# Reading a Binding Site Through Its Substitutions: A Helical Minibinder on a Flavin-Dependent Oxidoreductase

A tryptophan sits in a loop near the end of the target chain, its broad aromatic face open to a partner. Around it lie an arginine, a histidine, and a greasy patch of leucine, proline, valine and phenylalanine. The target is an LLM class flavin-dependent oxidoreductase from Nocardia, possibly one domain of it. The binder is a 90-residue minibinder with four helices.

Target sequence: MTPTAFGWIDHEVSTAPEWDAAQLARFARHLGYRMVWPDERSVLPVADQARAAGADVVILPAPEHLGPLELNRVMHVADVEVLRPRLSFARWHSAGAAR

Starting binder sequence: MSLVEEAREAIEAIDDYEEAAERYLRMYKSNPELLIRAIRELEELLEELKEAEEEAGEEEREEIEKLREEVEELLRIMRRVLREILEERR

The two are predicted to dock like this:
């Protein structure tokens, strides 16, 4: 079963969103992910969109694209991968469960 | 989604505040701008919660007070992380 990557780019932060998207797509392809993008019409927060997409990982170009409150919520749903600098965060192992 | 609801959901997502602090440090130490912004937003939320607490009936007051205490705990963690970032940059 092919894992799903959800690409997240904040267009107010990115100075080159098409280049960022290409880099995220390249990253996903290299690691064997199926790439999914946000619905441009959606007003839902990133974590809700990632959950609806069945994301195994949310990938973003840089830390400036995702604030701390959003990071907490996303890590409840999926792993997080950041490209520049390279950072990796595993989803909470106790997320949604009192384990 | 309002800031109150966003904050509540973000807080509920955290099971381990010390691990959250470590992850904030890794994520934001090179550029703490978003951490600083989140701290300011939560400080503003605290002011709103204090005002709402004064206007609330007894039943609503308990719920608001609980959220206020949770926001204060998250702020304490975020401020500690920010302080650590700034001290490392000296």

The structures are computed, and so is every verdict on binding, which rests on how a structure prediction model scores the interface; nothing here is measured. Whether any of these designs really binds is unknown.

Each mutant is built from the current lead, the best design so far, and replaces it only by ranking higher. The starting binder is the first lead. Try answering each question before reading the result.

## 1. Positions 23 and 24

On binder helix 2, R23 lies against target M75, F89 and W92 and hydrogen-bonds to the backbone of A90. Its neighbour Y24 touches P68 and N72, with a hydrogen bond to N72. The mutant carries R to Y at position 23 and Y to Q at position 24. Is complex formation with the target favoured or disfavoured?

Result: Disfavoured, by a large predicted margin. The lead stays. The model no longer places the binder reliably, so no new contacts can be read. One likely factor is that Y23 lacks the positive charge and reach of R, though the pair cannot be separated.

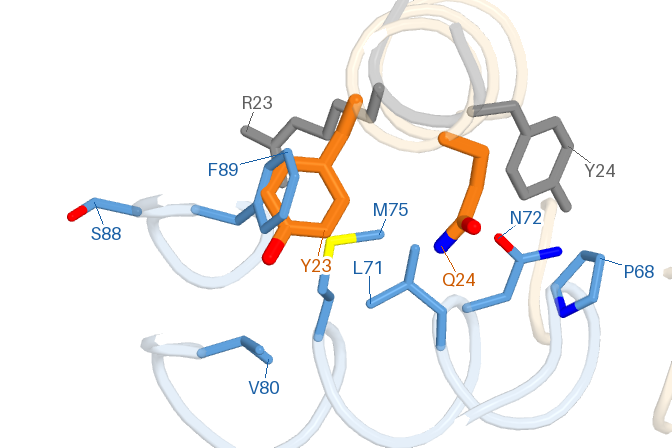
Close-up of Y24Q and R23Y laid onto the earlier pose, with the old side chains gray, the new ones orange and target residues including P68, N72, M75 and F89 blue. Each close-up shows one of several predicted models, with close polar atoms joined by dashes; the description keeps to bonds found in a majority of the models.

## 2. Positions 24 and 28

Y24 again touches target P68 and N72. One helical turn on, Y28 rests on G67 and P68, and its side chain hydrogen-bonds to the backbone of L66 and G67. The substitutions are Y to W at position 24 and Y to L at position 28. Is this pair likely to be harmful to binding?

Result: Yes, likely harmful, and severely so. The lead is unchanged. The predicted placement becomes too uncertain to list contacts. L28 cannot make a side-chain hydrogen bond, which may contribute; W24 may matter too.

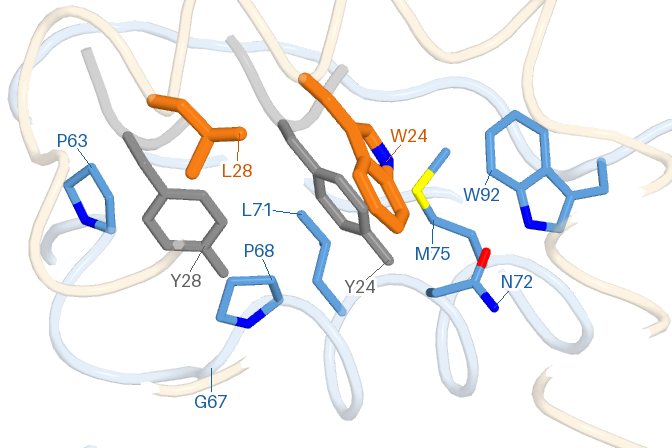
Close-up of Y24W and Y28L, with target residues including G67, P68 and N72.

## 3. Positions 19, 34 and 74

E19 on helix 2 leans on target W92. L34 on helix 3 covers E64, L66 and G67. L74 on helix 4 only grazes L69. The mutant combines E to R at position 19, L to I at position 34 and L to W at position 74. Where does it land relative to the current lead?

Result: Far below it, by prediction, so the lead stands. R19 still meets W92, but I34 keeps only E64 and W74 finds no lasting contact. The whole pose shifts, and E9 of the binder loses its salt bridge with target R73. A bulky W at position 74 could help cause that shift, but the trial does not isolate it.

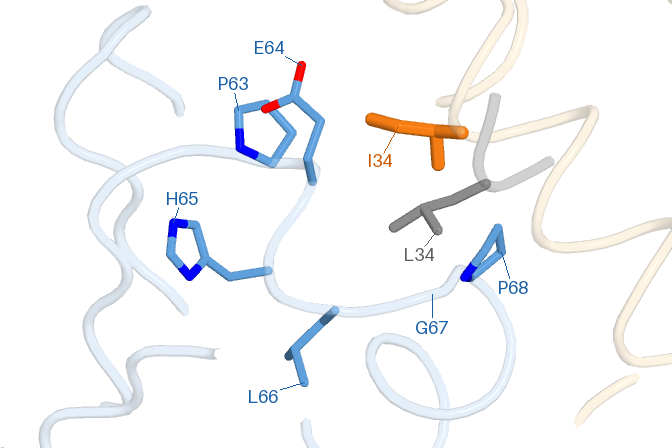
Close-up of L34I, with target residues including E64, L66 and G67.

## 4. Positions 10 and 15

A10 on helix 1 sits against target L69 and R73. D15, in the loop that follows, touches S94 and hydrogen-bonds to it. The substitutions are A to E at position 10 and D to W at position 15. Does this combination impair binding of the binder to the target?

Result: Yes, binding is predicted to be strongly impaired, and the lead holds. No dependable pose emerges. E10 would bring a larger, charged side chain towards greasy L69, a plausible difficulty, while W15 gives up D's charge beside S94.

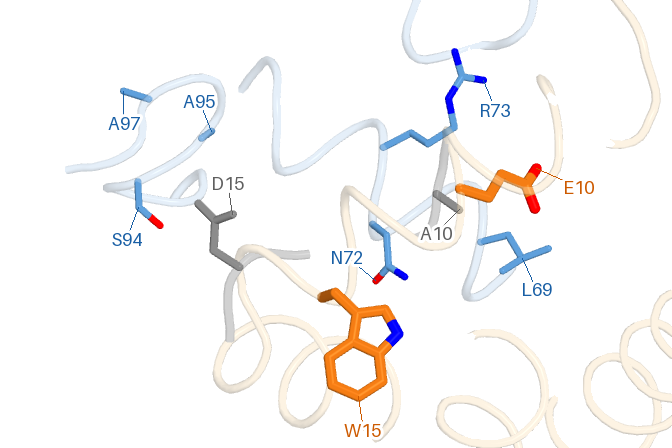
Close-up of D15W and A10E laid onto the earlier pose, with target residues including L69, R73 and S94.

## 5. Positions 35 and 43

Both residues are on helix 3. L35 brushes target P68, and E43 has no lasting contact. The mutant has L to A at position 35 and E to V at position 43. Assuming it were built, would it beat the current lead at binding the target?

Result: Probably not; it is expected to fall far short, and the lead stays. Neither new residue holds the target. Y24 gains a hydrogen bond to the backbone of P68, yet E9 loses R73 and A10 loses L69. These losses lie away from the edited positions, and the contacts do not explain how they arise.

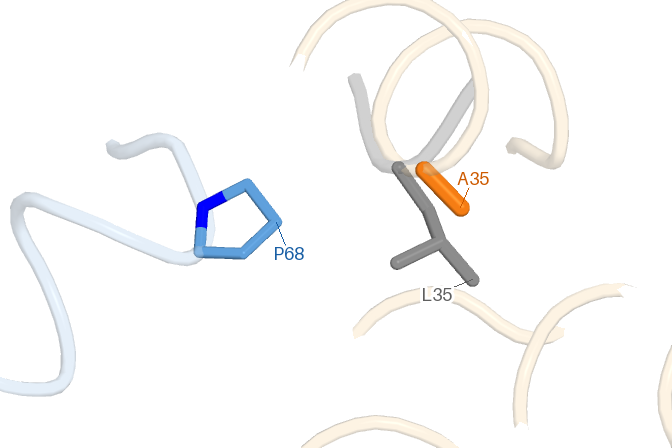
Close-up of L35A, with target residue P68.

## 6. Positions 23, 26 and 27

R23 spans target M75, F89 and W92. R26 lies on F89 and hydrogen-bonds to the backbone of S88. M27 sits among P63, L71, V82 and F89. The substitutions are R to Q at position 23, R to Y at position 26 and M to E at position 27. Is complex formation favoured or disfavoured?

Result: Disfavoured, with a large predicted loss. The lead is kept. The binder's placement is no longer reliable. A charged E27 suits those nonpolar neighbours poorly, a likely contributor alongside the loss of two arginines.

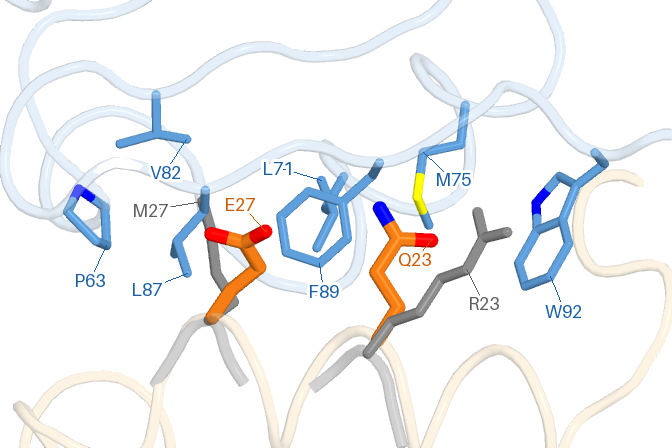
Close-up of M27E and R23Q laid onto the earlier pose, with target residues including P63, L71, V82 and F89.

## 7. Positions 24, 35 and 38

Y24 touches target P68 and N72, L35 brushes P68, and A38 sits directly on P68. The mutant has Y to F at position 24, L to G at position 35 and A to I at position 38. Is this set likely to be harmful?

Result: Yes, likely harmful, by a wide margin, and the lead remains. The model settles on no trustworthy arrangement. G35 is a plausible culprit because glycine tends to loosen helices, but F24 also loses the hydroxyl group and I38 adds bulk.

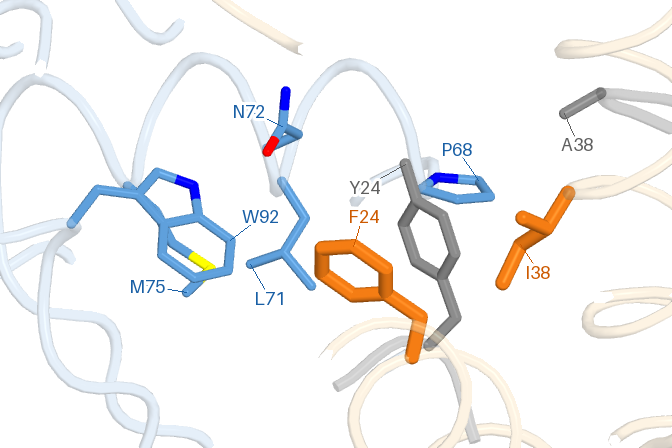
Close-up of Y24F and A38I, with target residues including P68, L71 and N72.

## 8. Positions 6 and 28

E6 on helix 1 sits near target E70, an unfavourable pairing of like charges. Y28 bonds to the backbone of L66 and G67. The substitutions are E to Q at position 6 and Y to N at position 28. Where does this mutant land relative to the current lead?

Result: Far below it, by prediction; the lead is retained. Its contacts cannot be read with any assurance. Q6 removes the charge clash, so the smaller, non-aromatic N28 is the likelier problem, though this remains an inference.

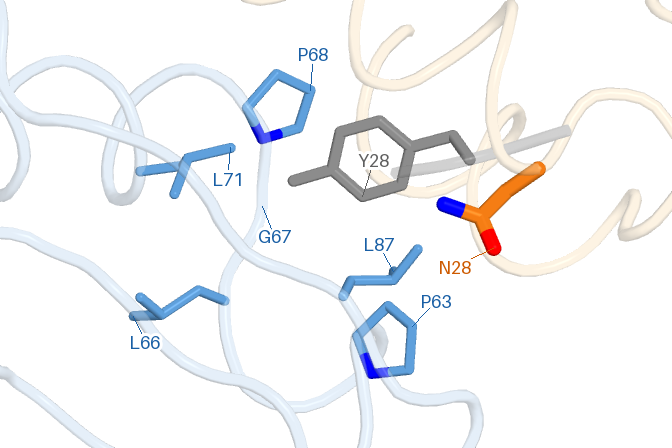
Close-up of Y28N, with target residues including L66, G67 and P68.

## 9. Positions 9, 19 and 34

E9 on helix 1 forms a salt bridge with target R73, although D48 nearby has the same charge as E9. E19 meets W92, and L34 covers E64, L66 and G67. The mutant has E to F at position 9, E to N at position 19 and L to V at position 34. Does it impair binding?

Result: Yes, binding is predicted to be greatly impaired. The lead does not change, and the pose is unreliable. F9 cannot form a salt bridge with R73, which may account for part of the loss.

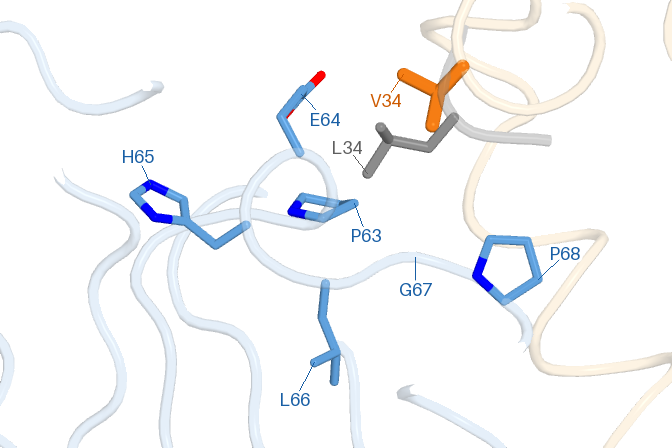
Close-up of L34V laid onto the earlier pose, with target residues including E64, L66 and G67.

## 10. Positions 9 and 78

E9 pairs with target R73, and M78 on helix 4 touches P68. The substitutions are E to I at position 9 and M to F at position 78. Would this mutant, if built, beat the current lead?

Result: Probably not; it is expected to fall far short, so the lead stays. I9 still touches R73 but without a charge to pair with it. F78 keeps P68 and adds L69, while A10 loses L69 and Y24 loses P68. The missing salt bridge is a reasonable suspect.

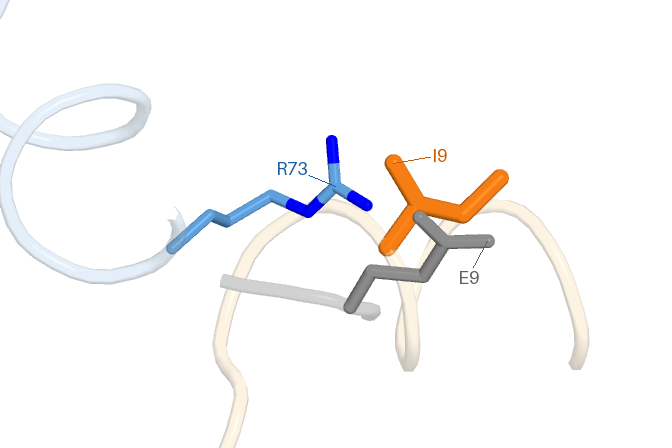
Close-up of E9I, with target residue R73.

## 11. Positions 6 and 15

E6 lies near like-charged target E70, and D15 hydrogen-bonds to S94. The mutant has E to D at position 6 and D to Q at position 15. Is complex formation favoured or disfavoured?

Result: Disfavoured, again by a large predicted margin, and the lead holds. No usable contacts can be assigned. D6 keeps the negative charge near E70, so that tension has no clear relief; Q15's share is unknown.

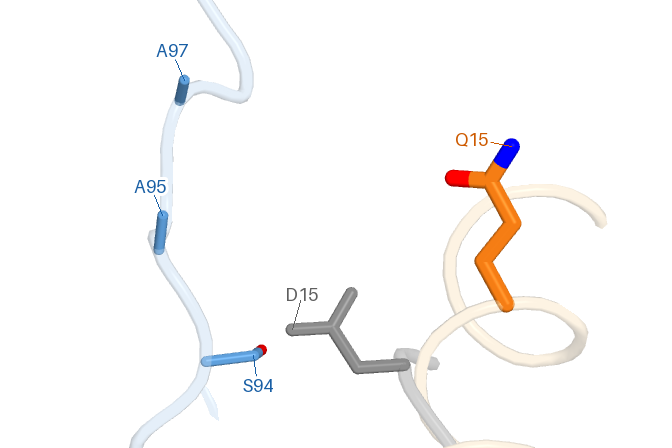
Close-up of D15Q, with target residues S94, A95 and A97.

## 12. Positions 6 and 20

E6 still faces target E70, and A20 on helix 2 touches W92. The substitutions are E to V at position 6 and A to V at position 20. Is this pair likely to be harmful to binding?

Result: No, likely beneficial. The mutant ranks plainly higher and becomes the current lead. V6 now touches L69, V20 stays on W92, and Y24 gains a hydrogen bond to the backbone of P68, while I14 loses N72. Exchanging a like-charge neighbour for a nonpolar contact probably helps, but V20 may share the credit.

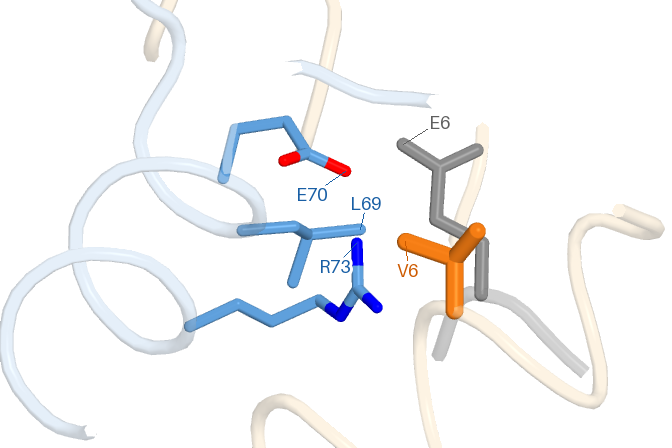
Close-up of E6V, with target residues L69, E70 and R73.

## 13. Positions 35 and 74

Starting now from the new lead, L35 still brushes target P68 and L74 grazes L69. The mutant has L to M at position 35 and L to I at position 74. Where does it land relative to the current lead?

Result: Far below it, by prediction, and the lead remains. The placement becomes unreliable. Both changes are modest and nonpolar, and such slight contacts do not explain so large a fall.

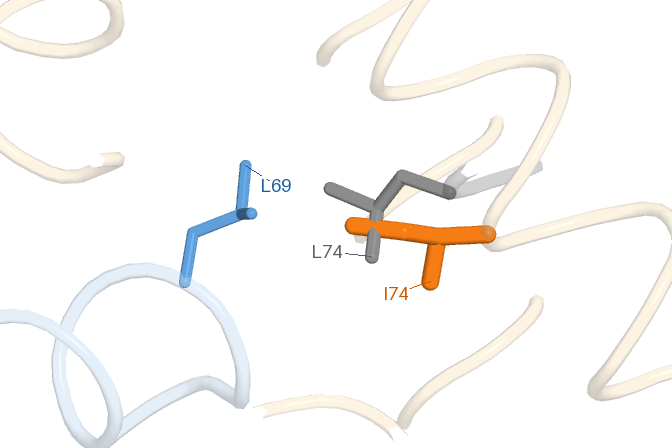
Close-up of L74I, with target residue L69.

## 14. Positions 24 and 48

In this lead, Y24 touches target P68, L71 and N72, with hydrogen bonds to N72 and the backbone of P68. E48 on helix 3 has no lasting contact. The substitutions are Y to L at position 24 and E to A at position 48. Do they impair binding?

Result: Yes, binding is predicted to be impaired, plainly but less drastically than in the earlier losses. The lead stays. L24 keeps only P68, and D15 loses W92. L cannot replace Y's side-chain hydrogen bonds, a likely cost.

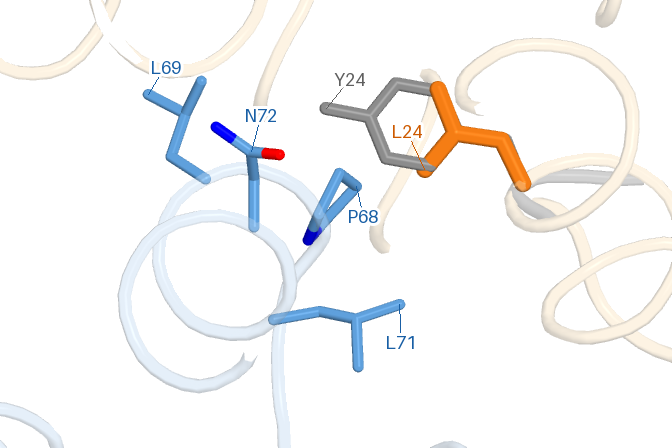
Close-up of Y24L, with target residues P68, L69, L71 and N72.

## 15. Positions 3 and 27

L3 on helix 1 grazes target L69, and M27 sits among P63, L71 and V82. The mutant has L to K at position 3 and M to E at position 27. Would it beat the current lead?

Result: Probably not; it is expected to fall far short, and the lead is unchanged. The model gives no firm placement. Both substitutions put charge near nonpolar residues, which probably costs binding.

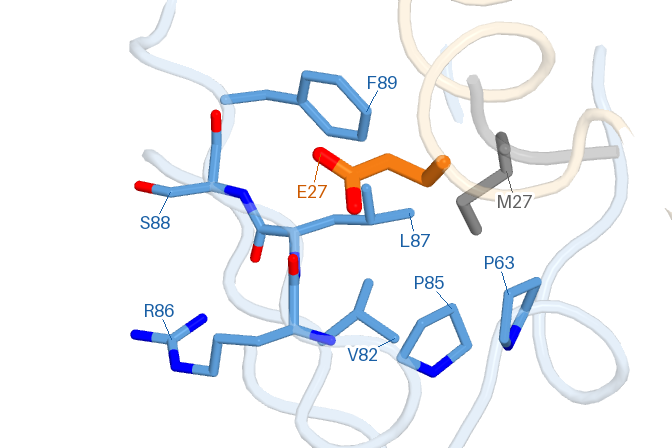
Close-up of M27E laid onto the earlier pose, with target residues including P63, V82 and F89.

## 16. Positions 9, 24 and 38

E9 holds target R73, Y24 spans P68, L71 and N72, and A38 touches P68. The substitutions are E to T at position 9, Y to L at position 24 and A to M at position 38. Is complex formation favoured or disfavoured?

Result: Disfavoured, by a large predicted margin; the lead holds. T9 makes only slight contact with P45, D48 and R73. L24 keeps P68, and M38 adds G67, but V6 loses L69. T9 has no charge to pair with R73, a likely part of the loss.

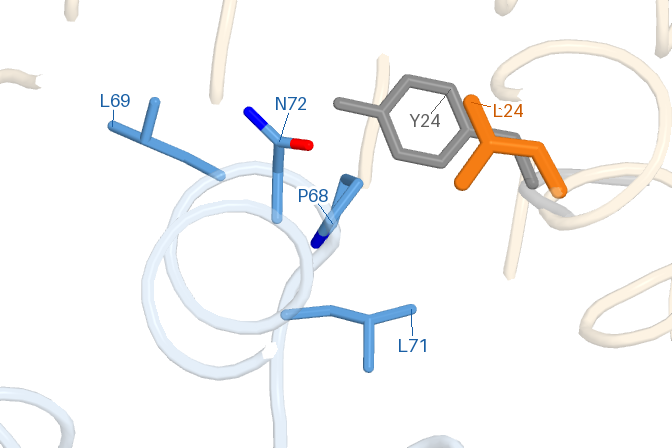
Close-up of Y24L, with target residues P68, L69, L71 and N72.

## 17. Positions 11, 12 and 24

I11 and E12, near the end of helix 1, have no lasting target contact, while Y24 spans P68, L71 and N72. The mutant has I to F at position 11, E to A at position 12 and Y to L at position 24. Is this set likely to be harmful?

Result: No, likely beneficial. It ranks plainly higher and becomes the lead. F11 covers L69, A12 grazes H76, and L24 keeps P68. The backbones of E9 and A10 gain hydrogen bonds to H76, and I14 reaches H76, though D15 loses W92. F11's large nonpolar surface plausibly offsets what Y24 gave up, but the three changes are not separated.

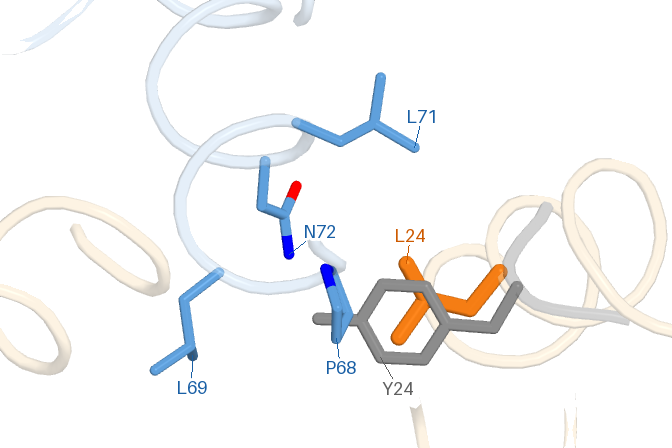
Close-up of Y24L, with target residues P68, L69, L71 and N72.

## The final design

The last mutant is the best overall. It differs from the start by V6, F11, A12, V20 and L24, and its interface is predicted with confidence.

Final binder sequence: MSLVEVAREAFAAIDDYEEVAERLLRMYKSNPELLIRAIRELEELLEELKEAEEEAGEEEREEIEKLREEVEELLRIMRRVLREILEERR

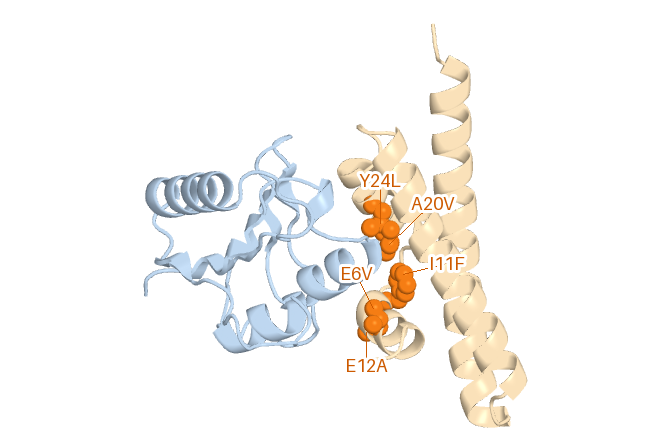
The whole final complex, with the target pale blue, the binder pale orange and the side chains that differ from the start shown as orange spheres.

## What this target wants from a binder

The predictions favour a nonpolar face on helix 1 towards target L69, supplied by V6 and F11. Both arrived with other substitutions, so their separate worth is unproven. Beside them, E9 should stay acidic to pair with R73: F, I and T there all appear in large losses, though never alone.

On helix 2, position 27 favours a nonpolar side chain such as M among P63, L71, V82 and F89; E fails there in two different combinations. R23 and R26 offer length, positive charge and hydrogen bonds to the backbone of A90 and S88, so keeping both is the safer choice. Y28 combines an aromatic ring with hydrogen bonds to the backbone of L66 and G67, and neither L nor N appears in a successful mutant. V20 suits the surface of W92.

Position 24 depends on its surroundings: L appears in two losing mutants and one winner. On helix 3, L34 and the small A38 are best left alone, since their tested replacements appear only in losses. So do those of L35 and L74, for reasons the contacts leave unclear.

What to avoid, on these predictions, is charge placed against the greasy patch, loss of the partner for R73, and trading away the side chains that bond to the target's backbone.